Researcher: The target is a HAD family hydrolase from Vibrionaceae.

Target sequence: MGHKSKVGAGGVMIFFDLDNTLLDHDGAEQDAIRDFAKRYRDEIIDCPDGIEVMWRAITDQKRQQWRAGKLNFEGLRRARISALFRRPLSEELADELIAEYYANYRQYWRLFPDVLPALKKLRNVAPLAIITNGFTYHQEAKLQVTGIREYFSFLVISEQVGAAKPDPKIFQHALKQSGKTAQECWYIGNHPFNDAMAASELGFKAVWLNRYKRDTKVSTRVVRSLEGLVDLVTVHY

Starting binder sequence: MVTFEKIYDEFSEKLEKGDPKALREFAEIKFGRNGILKNPKEAIVVLKYYAQNDDVPEALKKIIKKFEKKVK

Co-folded model of the target and the binder:
Amino acid sequence: MGHKSKVGAGGVMIFFDLDNTLLDHDGAEQDAIRDFAKRYRDEIIDCPDGIEVMWRAITDQKRQQWRAGKLNFEGLRRARISALFRRPLSEELADELIAEYYANYRQYWRLFPDVLPALKKLRNVAPLAIITNGFTYHQEAKLQVTGIREYFSFLVISEQVGAAKPDPKIFQHALKQSGKTAQECWYIGNHPFNDAMAASELGFKAVWLNRYKRDTKVSTRVVRSLEGLVDLVTVHY
Amino acid sequence: MVTFEKIYDEFSEKLEKGDPKALREFAEIKFGRNGILKNPKEAIVVLKYYAQNDDVPEALKKIIKKFEKKVK
């Protein structure tokens, strides 16, 4: 036996969403803005419903402007922080303040408790990879800071592909890079439509990670934790 | 924008009935949040800020108006 062809060979591959599936993005963002707002209490707008909900509202509003093409990435950063302050910010000051917020946010990056145990088991079952919406700088840094980069063969990041979930192009790009068909691949993510249903429509063995017991209905498999994913995947062996 | 119609179809019956749990879940799914909106009032705040953008679906504006009166 001189050479074995492994190119395009069948097998299992497991794709993960990153934010709010592995990394507690919402929790980290909430803790970071809480600390930031304490420091700048006298300079920020009134937040009668709390700083956390106000920051979420500003962020979601400005992200929509960015998705609509009305802001570039630096404009999104500046617009988010400028909306929080009572007085206009120069571009230089806005850049400094949003960088300070991001430093706080980075310090709060953490995994959900079920992540490391699940990854340790699953790495022995199949190659692992990530499909994530976001910016290369941020998404790569999250994996390095939390110490889980070594578990993943590769990352598929929407900025690099030029398409974001639920656009089928990002999933198709991931399949091409893996050398596998959708039917050979698991996909798990926290969003019922952008993750689970979108991947299911392309033929993935899609799993919705419904940590919060939402009533939303999907046609995919559903688990409450990554331990549930381990059970699903290992039953097929 | 890409997911509004798909998300709205899932929730439309409950939202039209004024179900406050449905409002909170709708907002969290729309914006990719995970159990962090504590109550329907917070959902209204987030939705109102979003609705300040151009090209906001009329159905969303109607939902906000309906729940604003109930959540205060």
């Amino acid at each position: 036996m001189g050479h074995k062809s492994k190119v395009g060979a069948g097998g299992v591959m497991i794709f993960f969403d990153l934010d709010n599936t592995l990394l507690d993005h919402d929790g980290a963002e909430q803790d970071a803005i809480r600390d930031f707002a304490k420091r700048y209490r006298d300079e920020i707008i009134d937040c009668p419903d709390g700083i956390e909900v106000m920051w979420r509202a500003i962020t979601d509003q400005k992200r929509q402007q960015w998705r609509a093409g009305k802001l570039n990435f630096e404009g999104l950063r500046r617009a988010r922080i400028s909306a929080l302050f009572r007085r206009p910010l120069s571009e230089e000051l806005a850049d400094e303040l949003i960088a300070e917020y991001y430093a706080n946010y980075r310090q709060y990056w953490r995994l959900f408790p079920d992540v490391l145990p699940a990854l340790k088991k699953l790495r022995n079952v199949a190659p692992l990879a990530i499909i994530t919406n976001g910016f290369t700088y941020h998404q790569e840094a999250k994996l390095q800071v939390t110490g889980i980069r070594e578990y993943f063969s590769f990352l598929v990041i929407s900025e690099q592909v030029g398409a974001a979930k639920p656009d089928p192009k990002i999933f198709q790009h991931a399949l091409k890079q893996s050398g596998k068909t959708a039917q050979e691949c698991w996909y798990i993510g926290n969003h019922p439509f952008n993750d689970a249903m979108a991947a299911s429509e392309l033929g993935f063995k899609a799993v919705w990670l419904n940590r919060y017991k939402r009533d939303t209905k999907v046609s995919t498999r559903v688990v409450r934790s990554l331990e549930g994913l381990v059970d699903l995947v290992t039953v097929h062996y | 924008m890409v997911t509004f119609e798909k998300i709205y179809d899932e929730f439309s019956e409950k939202l039209e009935k004024g179900d406050p749990k449905a409002l909170r879940e709708f907002a969290e799914i729309k914006f990719g949040r995970n159990g962090i909106l504590k109550n329907p009032k917070e959902a209204i705040v987030v939705l109102k800020y979003y609705a300040q953008n151009d090209d906001v679906p009329e159905a969303l504006k109607k939902i906000i108006k309906k729940f604003e009166k109930k959540v205060k």

Modeller: Every structure and binding outcome discussed here is a computational prediction, not a measurement.

Researcher: True or false: with V2→L and E25→G, the binder no longer binds as well as the starting design.

Modeller: False; it is predicted to bind about as well. Binder position 2 shifts from target P166 to F193. Glycine gives up E25's contacts with target R214 and the D215 backbone, but also removes a negative charge beside D215, which may compensate. The starting design remains the current lead.

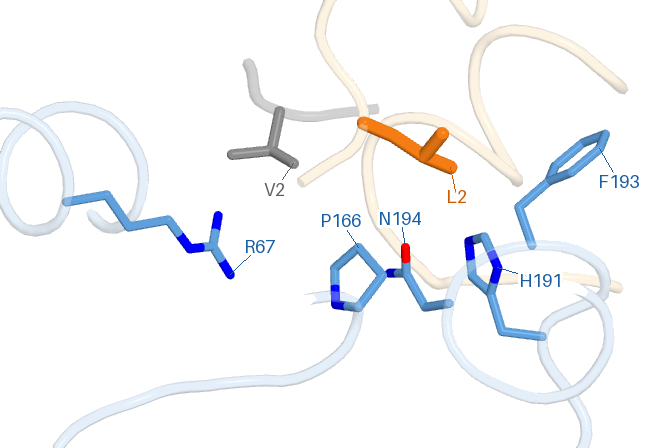
Binder V2→L near target P166 and F193, with the old side chain gray, the new one orange and target residues blue. Throughout, dashed lines are the polar contacts of just the one model drawn; the text follows the consensus of the predictions, so the two can differ.

Researcher: Claim: the design with K6→D, I29→A and R33→L binds about as well as the current lead. True or false?

Modeller: False; predicted binding is worse. The binder's loop residue R33 forms salt bridges with target D26, E29 and D60, which leucine cannot replace. Alanine at 29 keeps target F193 but loses P192 and T216. Either loss could matter.

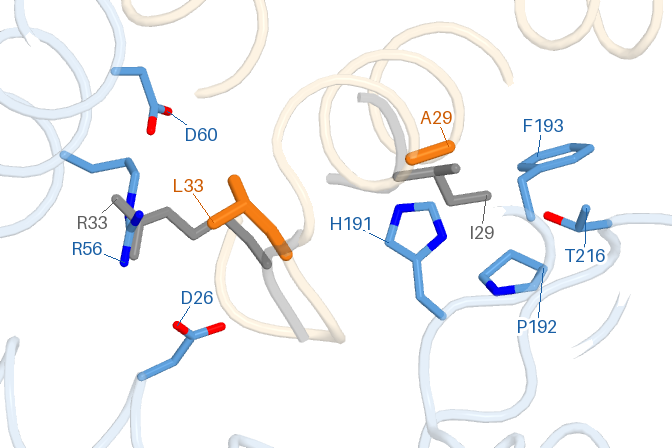
Binder R33→L and I29→A, with target D26, R56, D60, P192 and F193.

Researcher: Do K6→G, F11→Y and Y49→V give the target a stronger partner?

Modeller: No, a weaker one in the predictions. Y49, on the binder's third helix, lies against target M54, A57, I58 and Q61, and the shorter valine misses M54 and I58. That is the likeliest cause, since binder positions 6 and 11 hardly reach the target, though glycine could also loosen the first helix.

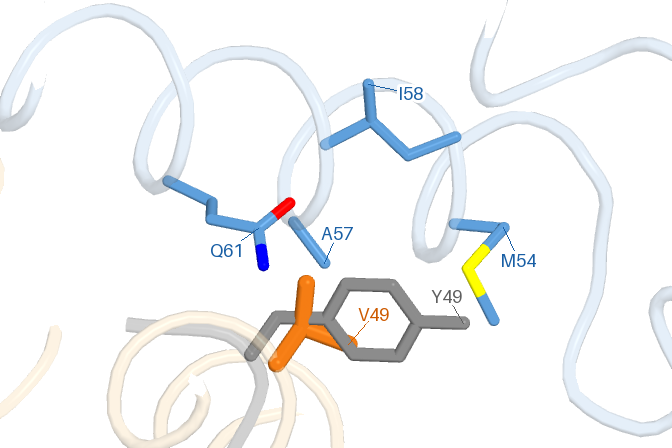
Binder Y49→V beside target M54, A57, I58 and Q61.

Researcher: In short, what is the expected effect of T3→N, K21→R and E25→K?

Modeller: They are expected to diminish binding greatly. On the binder's second helix, the salt bridge to target D215 passes from position 21 to 25, and E25's hydrogen bond to that residue's backbone disappears. Packing against target F193, P192 and N20 also suffers elsewhere, suggesting that the new charge pair comes with a poorer overall fit.

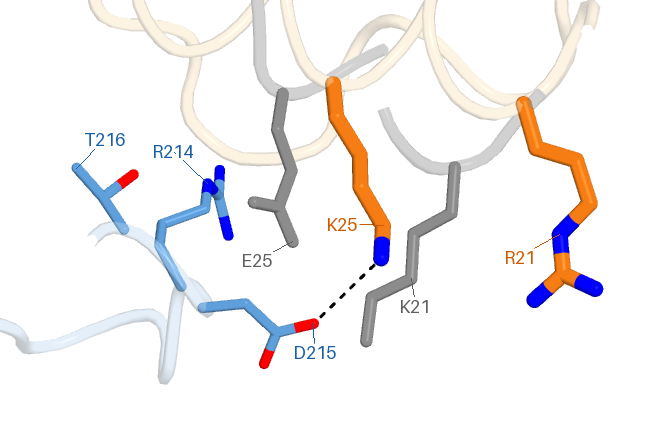
Binder E25→K and K21→R near target R214, D215 and T216.

Researcher: Do E28→A, N34→D and V46→Y make the association less stable?

Modeller: Yes, the modelled association is less stable. Binder E28's salt bridge to target R214 goes. D34 forms its own, but gives up the asparagine's contacts with target N20, D26 and N190. Binder Y46 adds a hydrogen bond to target D60, apparently too little to compensate.

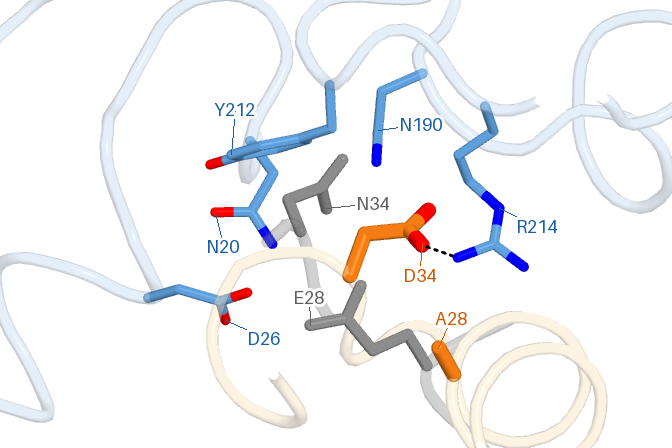
Binder N34→D and E28→A, with target N20, D26, N190 and R214.

Researcher: True or false: with M1→F and K41→R, the binder no longer matches the current lead.

Modeller: False; it is predicted to bind better, and this design becomes the current lead. At the binder's N-terminus, phenylalanine rests against target R67, whereas methionine has no steady partner. Binder R41 preserves the salt bridge to target D49, and Y50 gains a hydrogen bond to target Q64. Neither mutation can be credited alone.

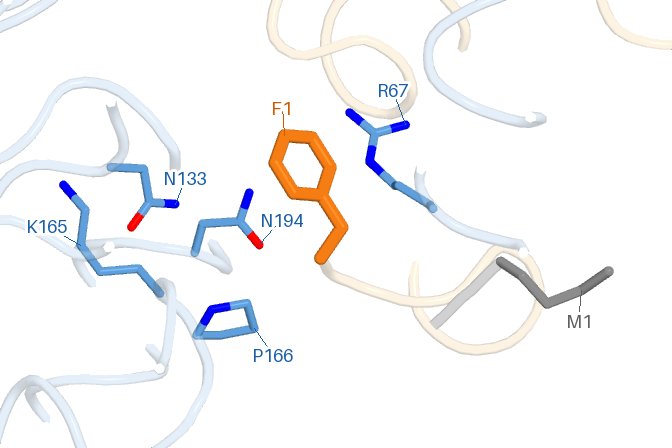
Binder M1→F near target R67, K165 and P166, with the old binder laid onto the new pose.

Researcher: Claim: adding F31→K and R33→D leaves binding about equal. True or false?

Modeller: False; computed binding is far worse. Aspartate at 33 pairs with target R56, but forfeits the bridges to target D26, E29 and D60 and brings a negative charge near D26. Lysine at 31 puts a positive charge beside target R56. Both mismatches probably contribute.

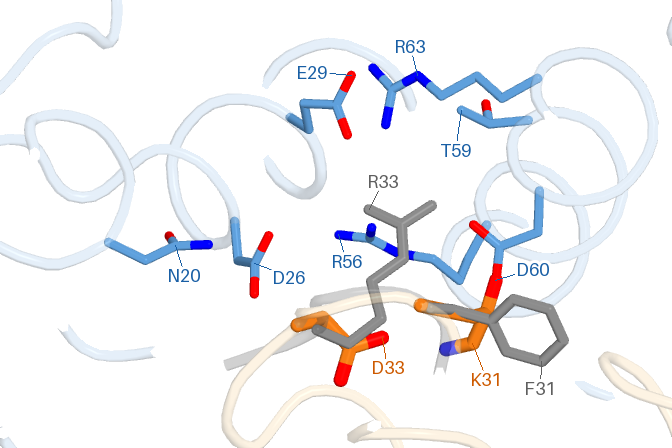
Binder R33→D and F31→K among target D26, E29, R56 and D60.

Researcher: Would F1→M, I36→S and N53→S make a stronger partner than the current lead?

Modeller: No, an equivalent one by prediction, so the lead stays. Binder position 1 loses target R67, and serine at 53 loses hydrogen bonds to target Q61 and Q65. In the binder's loop, S36 adds hydrogen bonds with target D26 and R56, which may offset those losses.

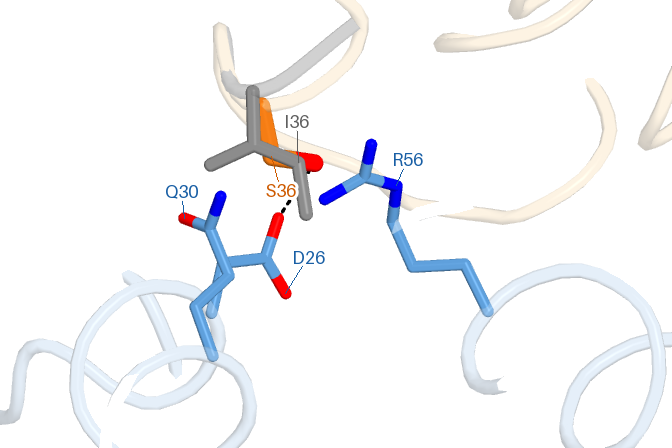
Binder I36→S beside target D26, Q30 and R56.

Researcher: What effect should I expect from I36→L, Y50→S and Q52→N?

Modeller: They are expected to diminish binding. Leucine keeps isoleucine's partners, target D26 and R56. On the binder's third helix, S50 still hydrogen-bonds to target Q64 but lacks the ring's packing, while N52 only grazes target Q61. Those two shorter side chains seem the likelier cause.

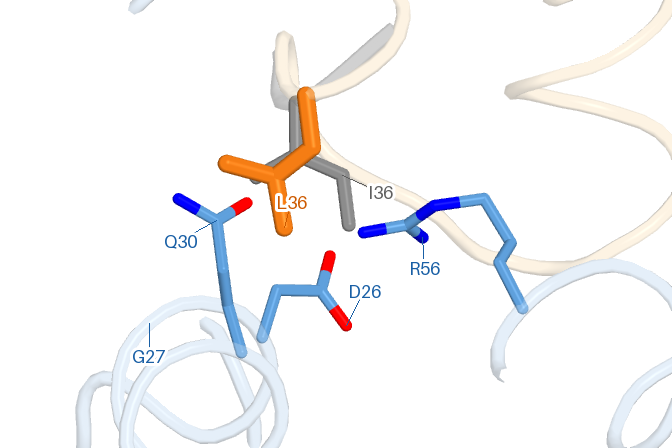
Binder I36→L beside target D26, Q30 and R56.

Researcher: Do F11→S and R41→N destabilize the association?

Modeller: Yes, it is predicted to be less stable. Binder position 41 trades its salt bridge with target D49 for a hydrogen bond, suggesting that positive charge is useful there. Binder F11 scarcely meets the target, but replacing its ring might disturb the binder's own core.

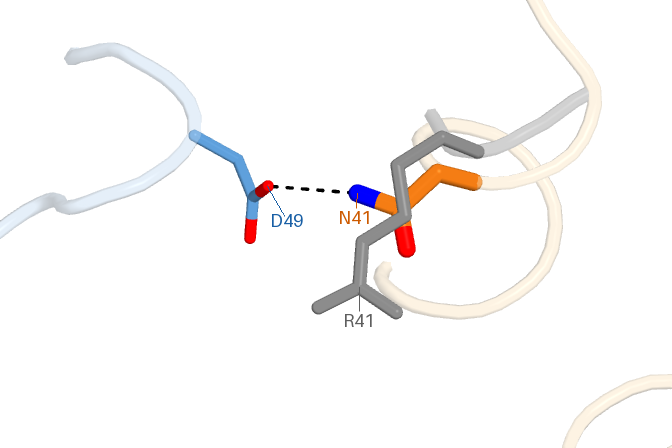
Binder R41→N opposite target D49.

Researcher: True or false: with E10→K, K14→E and E42→K, the binder no longer holds the target as well.

Modeller: True; it is predicted to bind far less well. Binder position 42 loses its salt bridge to target R56, and position 10 its hydrogen bond to the target K217 backbone. Binder R33 also parts from target E29 and D60, so these charge reversals appear to unsettle the loop too.

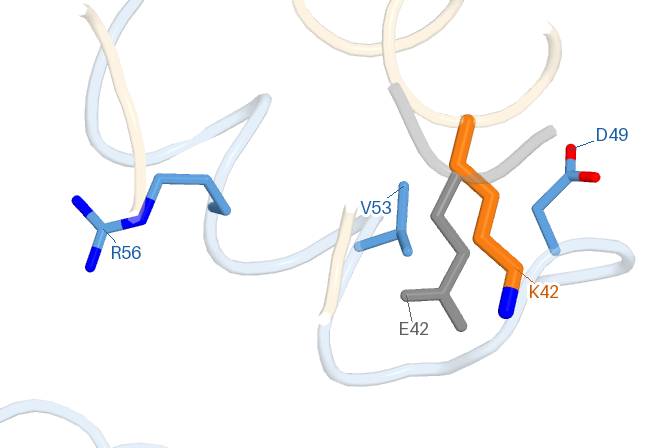
Binder E42→K near target D49, V53 and R56.

Researcher: Claim: the design with I29→A, N34→Y and G35→E and the current lead bind about equally. True or false?

Modeller: False; modelled binding is far worse. Alanine at 29 loses target P192, R214 and T216. Tyrosine at 34 lies against target Y212 and R214 but leaves N20 and D26, perhaps because it is too bulky. Binder E35's new hydrogen bond to target Y212 does not rescue the design.

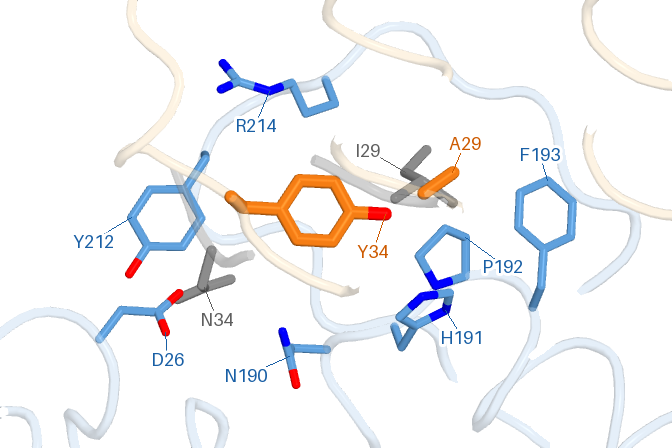
Binder N34→Y and I29→A, with target D26, P192, F193, Y212 and R214.

Researcher: Do N34→T, G35→K and Y49→F give the target a stronger partner?

Modeller: Yes, a stronger one by prediction, and this design becomes the current lead. Binder T34 keeps target N20 and Y212 while adding a side-chain hydrogen bond to target D26 and a backbone one to R214. Binder K35 settles against Y212. F49 retains all the tyrosine's contacts, so the hydroxyl looks dispensable. The gain plausibly comes from the loop, though no mutation is isolated.

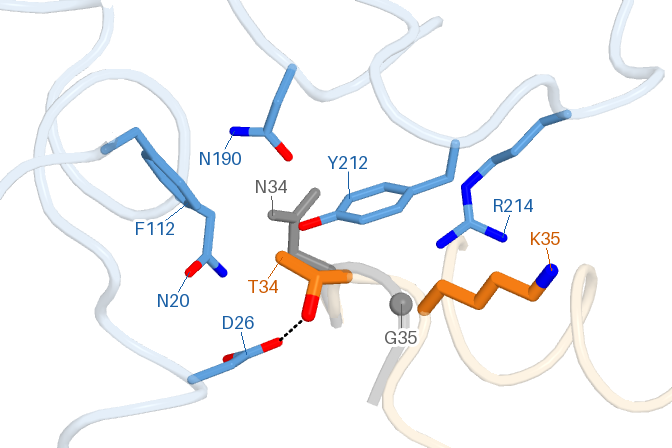
Binder N34→T and G35→K near target N20, D26, Y212 and R214.

Researcher: Briefly, what is the expected effect of F31→L and L37→T?

Modeller: They are expected to diminish binding sharply. The local contacts do not explain so large a drop: binder L31 still meets target D60, and position 37 loses only a glancing contact with target R56. More distant contacts from binder E10 and K14 vanish, hinting at a change in the binder's shape or seating.

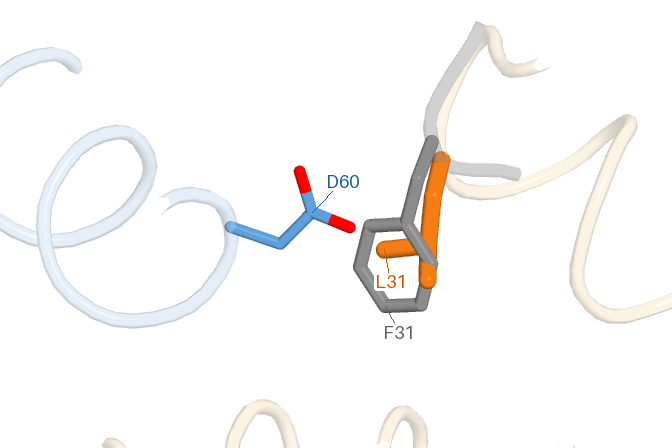
Binder F31→L beside target D60.

Researcher: Do F1→M, T34→R and R41→K make the association less stable?

Modeller: Yes, much less stable in the predictions. Binder R34 gains a salt bridge to target D24, but loses target N20 and the side-chain hydrogen bond to D26, and approaches the positive target R110. The binder's N-terminus loses backbone hydrogen bonds to target K165 and N194, while K41 still pairs with target D49. Since F1→M is tolerated in an earlier combination, T34→R is the main suspect.

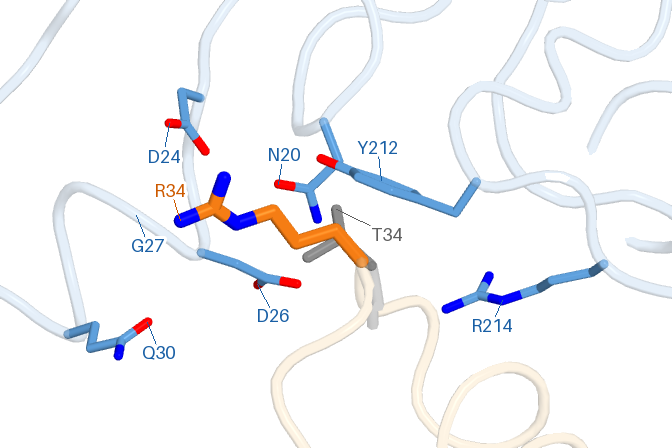
Binder T34→R among target N20, D24, D26 and Y212.

Researcher: Which design is best overall?

Modeller: The current lead, carrying M1→F, N34→T, G35→K, K41→R and Y49→F. It is predicted to bind far better than the starting design, with a confidently modelled interface.

Final binder sequence: FVTFEKIYDEFSEKLEKGDPKALREFAEIKFGRTKILKNPREAIVVLKFYAQNDDVPEALKKIIKKFEKKVK

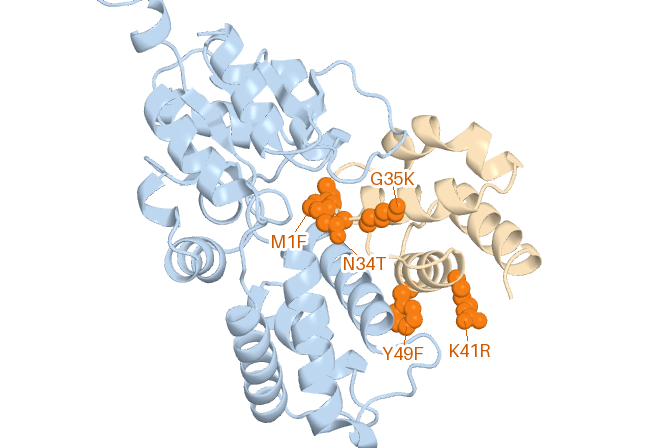
The whole final complex, with the target pale blue, the binder pale orange and side chains that differ from the start as orange spheres.

Researcher: What does this target want from a binder?

Modeller: The mutations come in groups, so single-position preferences are inferences. In the binder's central loop, the predictions favor arginine at 33, facing target D26, E29 and D60, and a small, uncharged polar residue at 34, with threonine in the best design. Lysine fits at 35 against target Y212, and 36 appears to accept serine.

On either side, they favor substantial nonpolar or aromatic side chains: isoleucine at 29 against target P192 and F193, phenylalanine at 31, a ring at 49 over target M54 and I58, and tyrosine at 50 against target Q64. Phenylalanine at 1 may help. They also favor matched charges, with binder R41 opposite target D49, E42 opposite target R56, E28 opposite target R214, and K14 and K21 opposite target D215.

They disfavor reversing those charges, removing the arginine at 33, putting bulk or charge at 34, and shrinking the side chains at 29, 31, 49 or 50.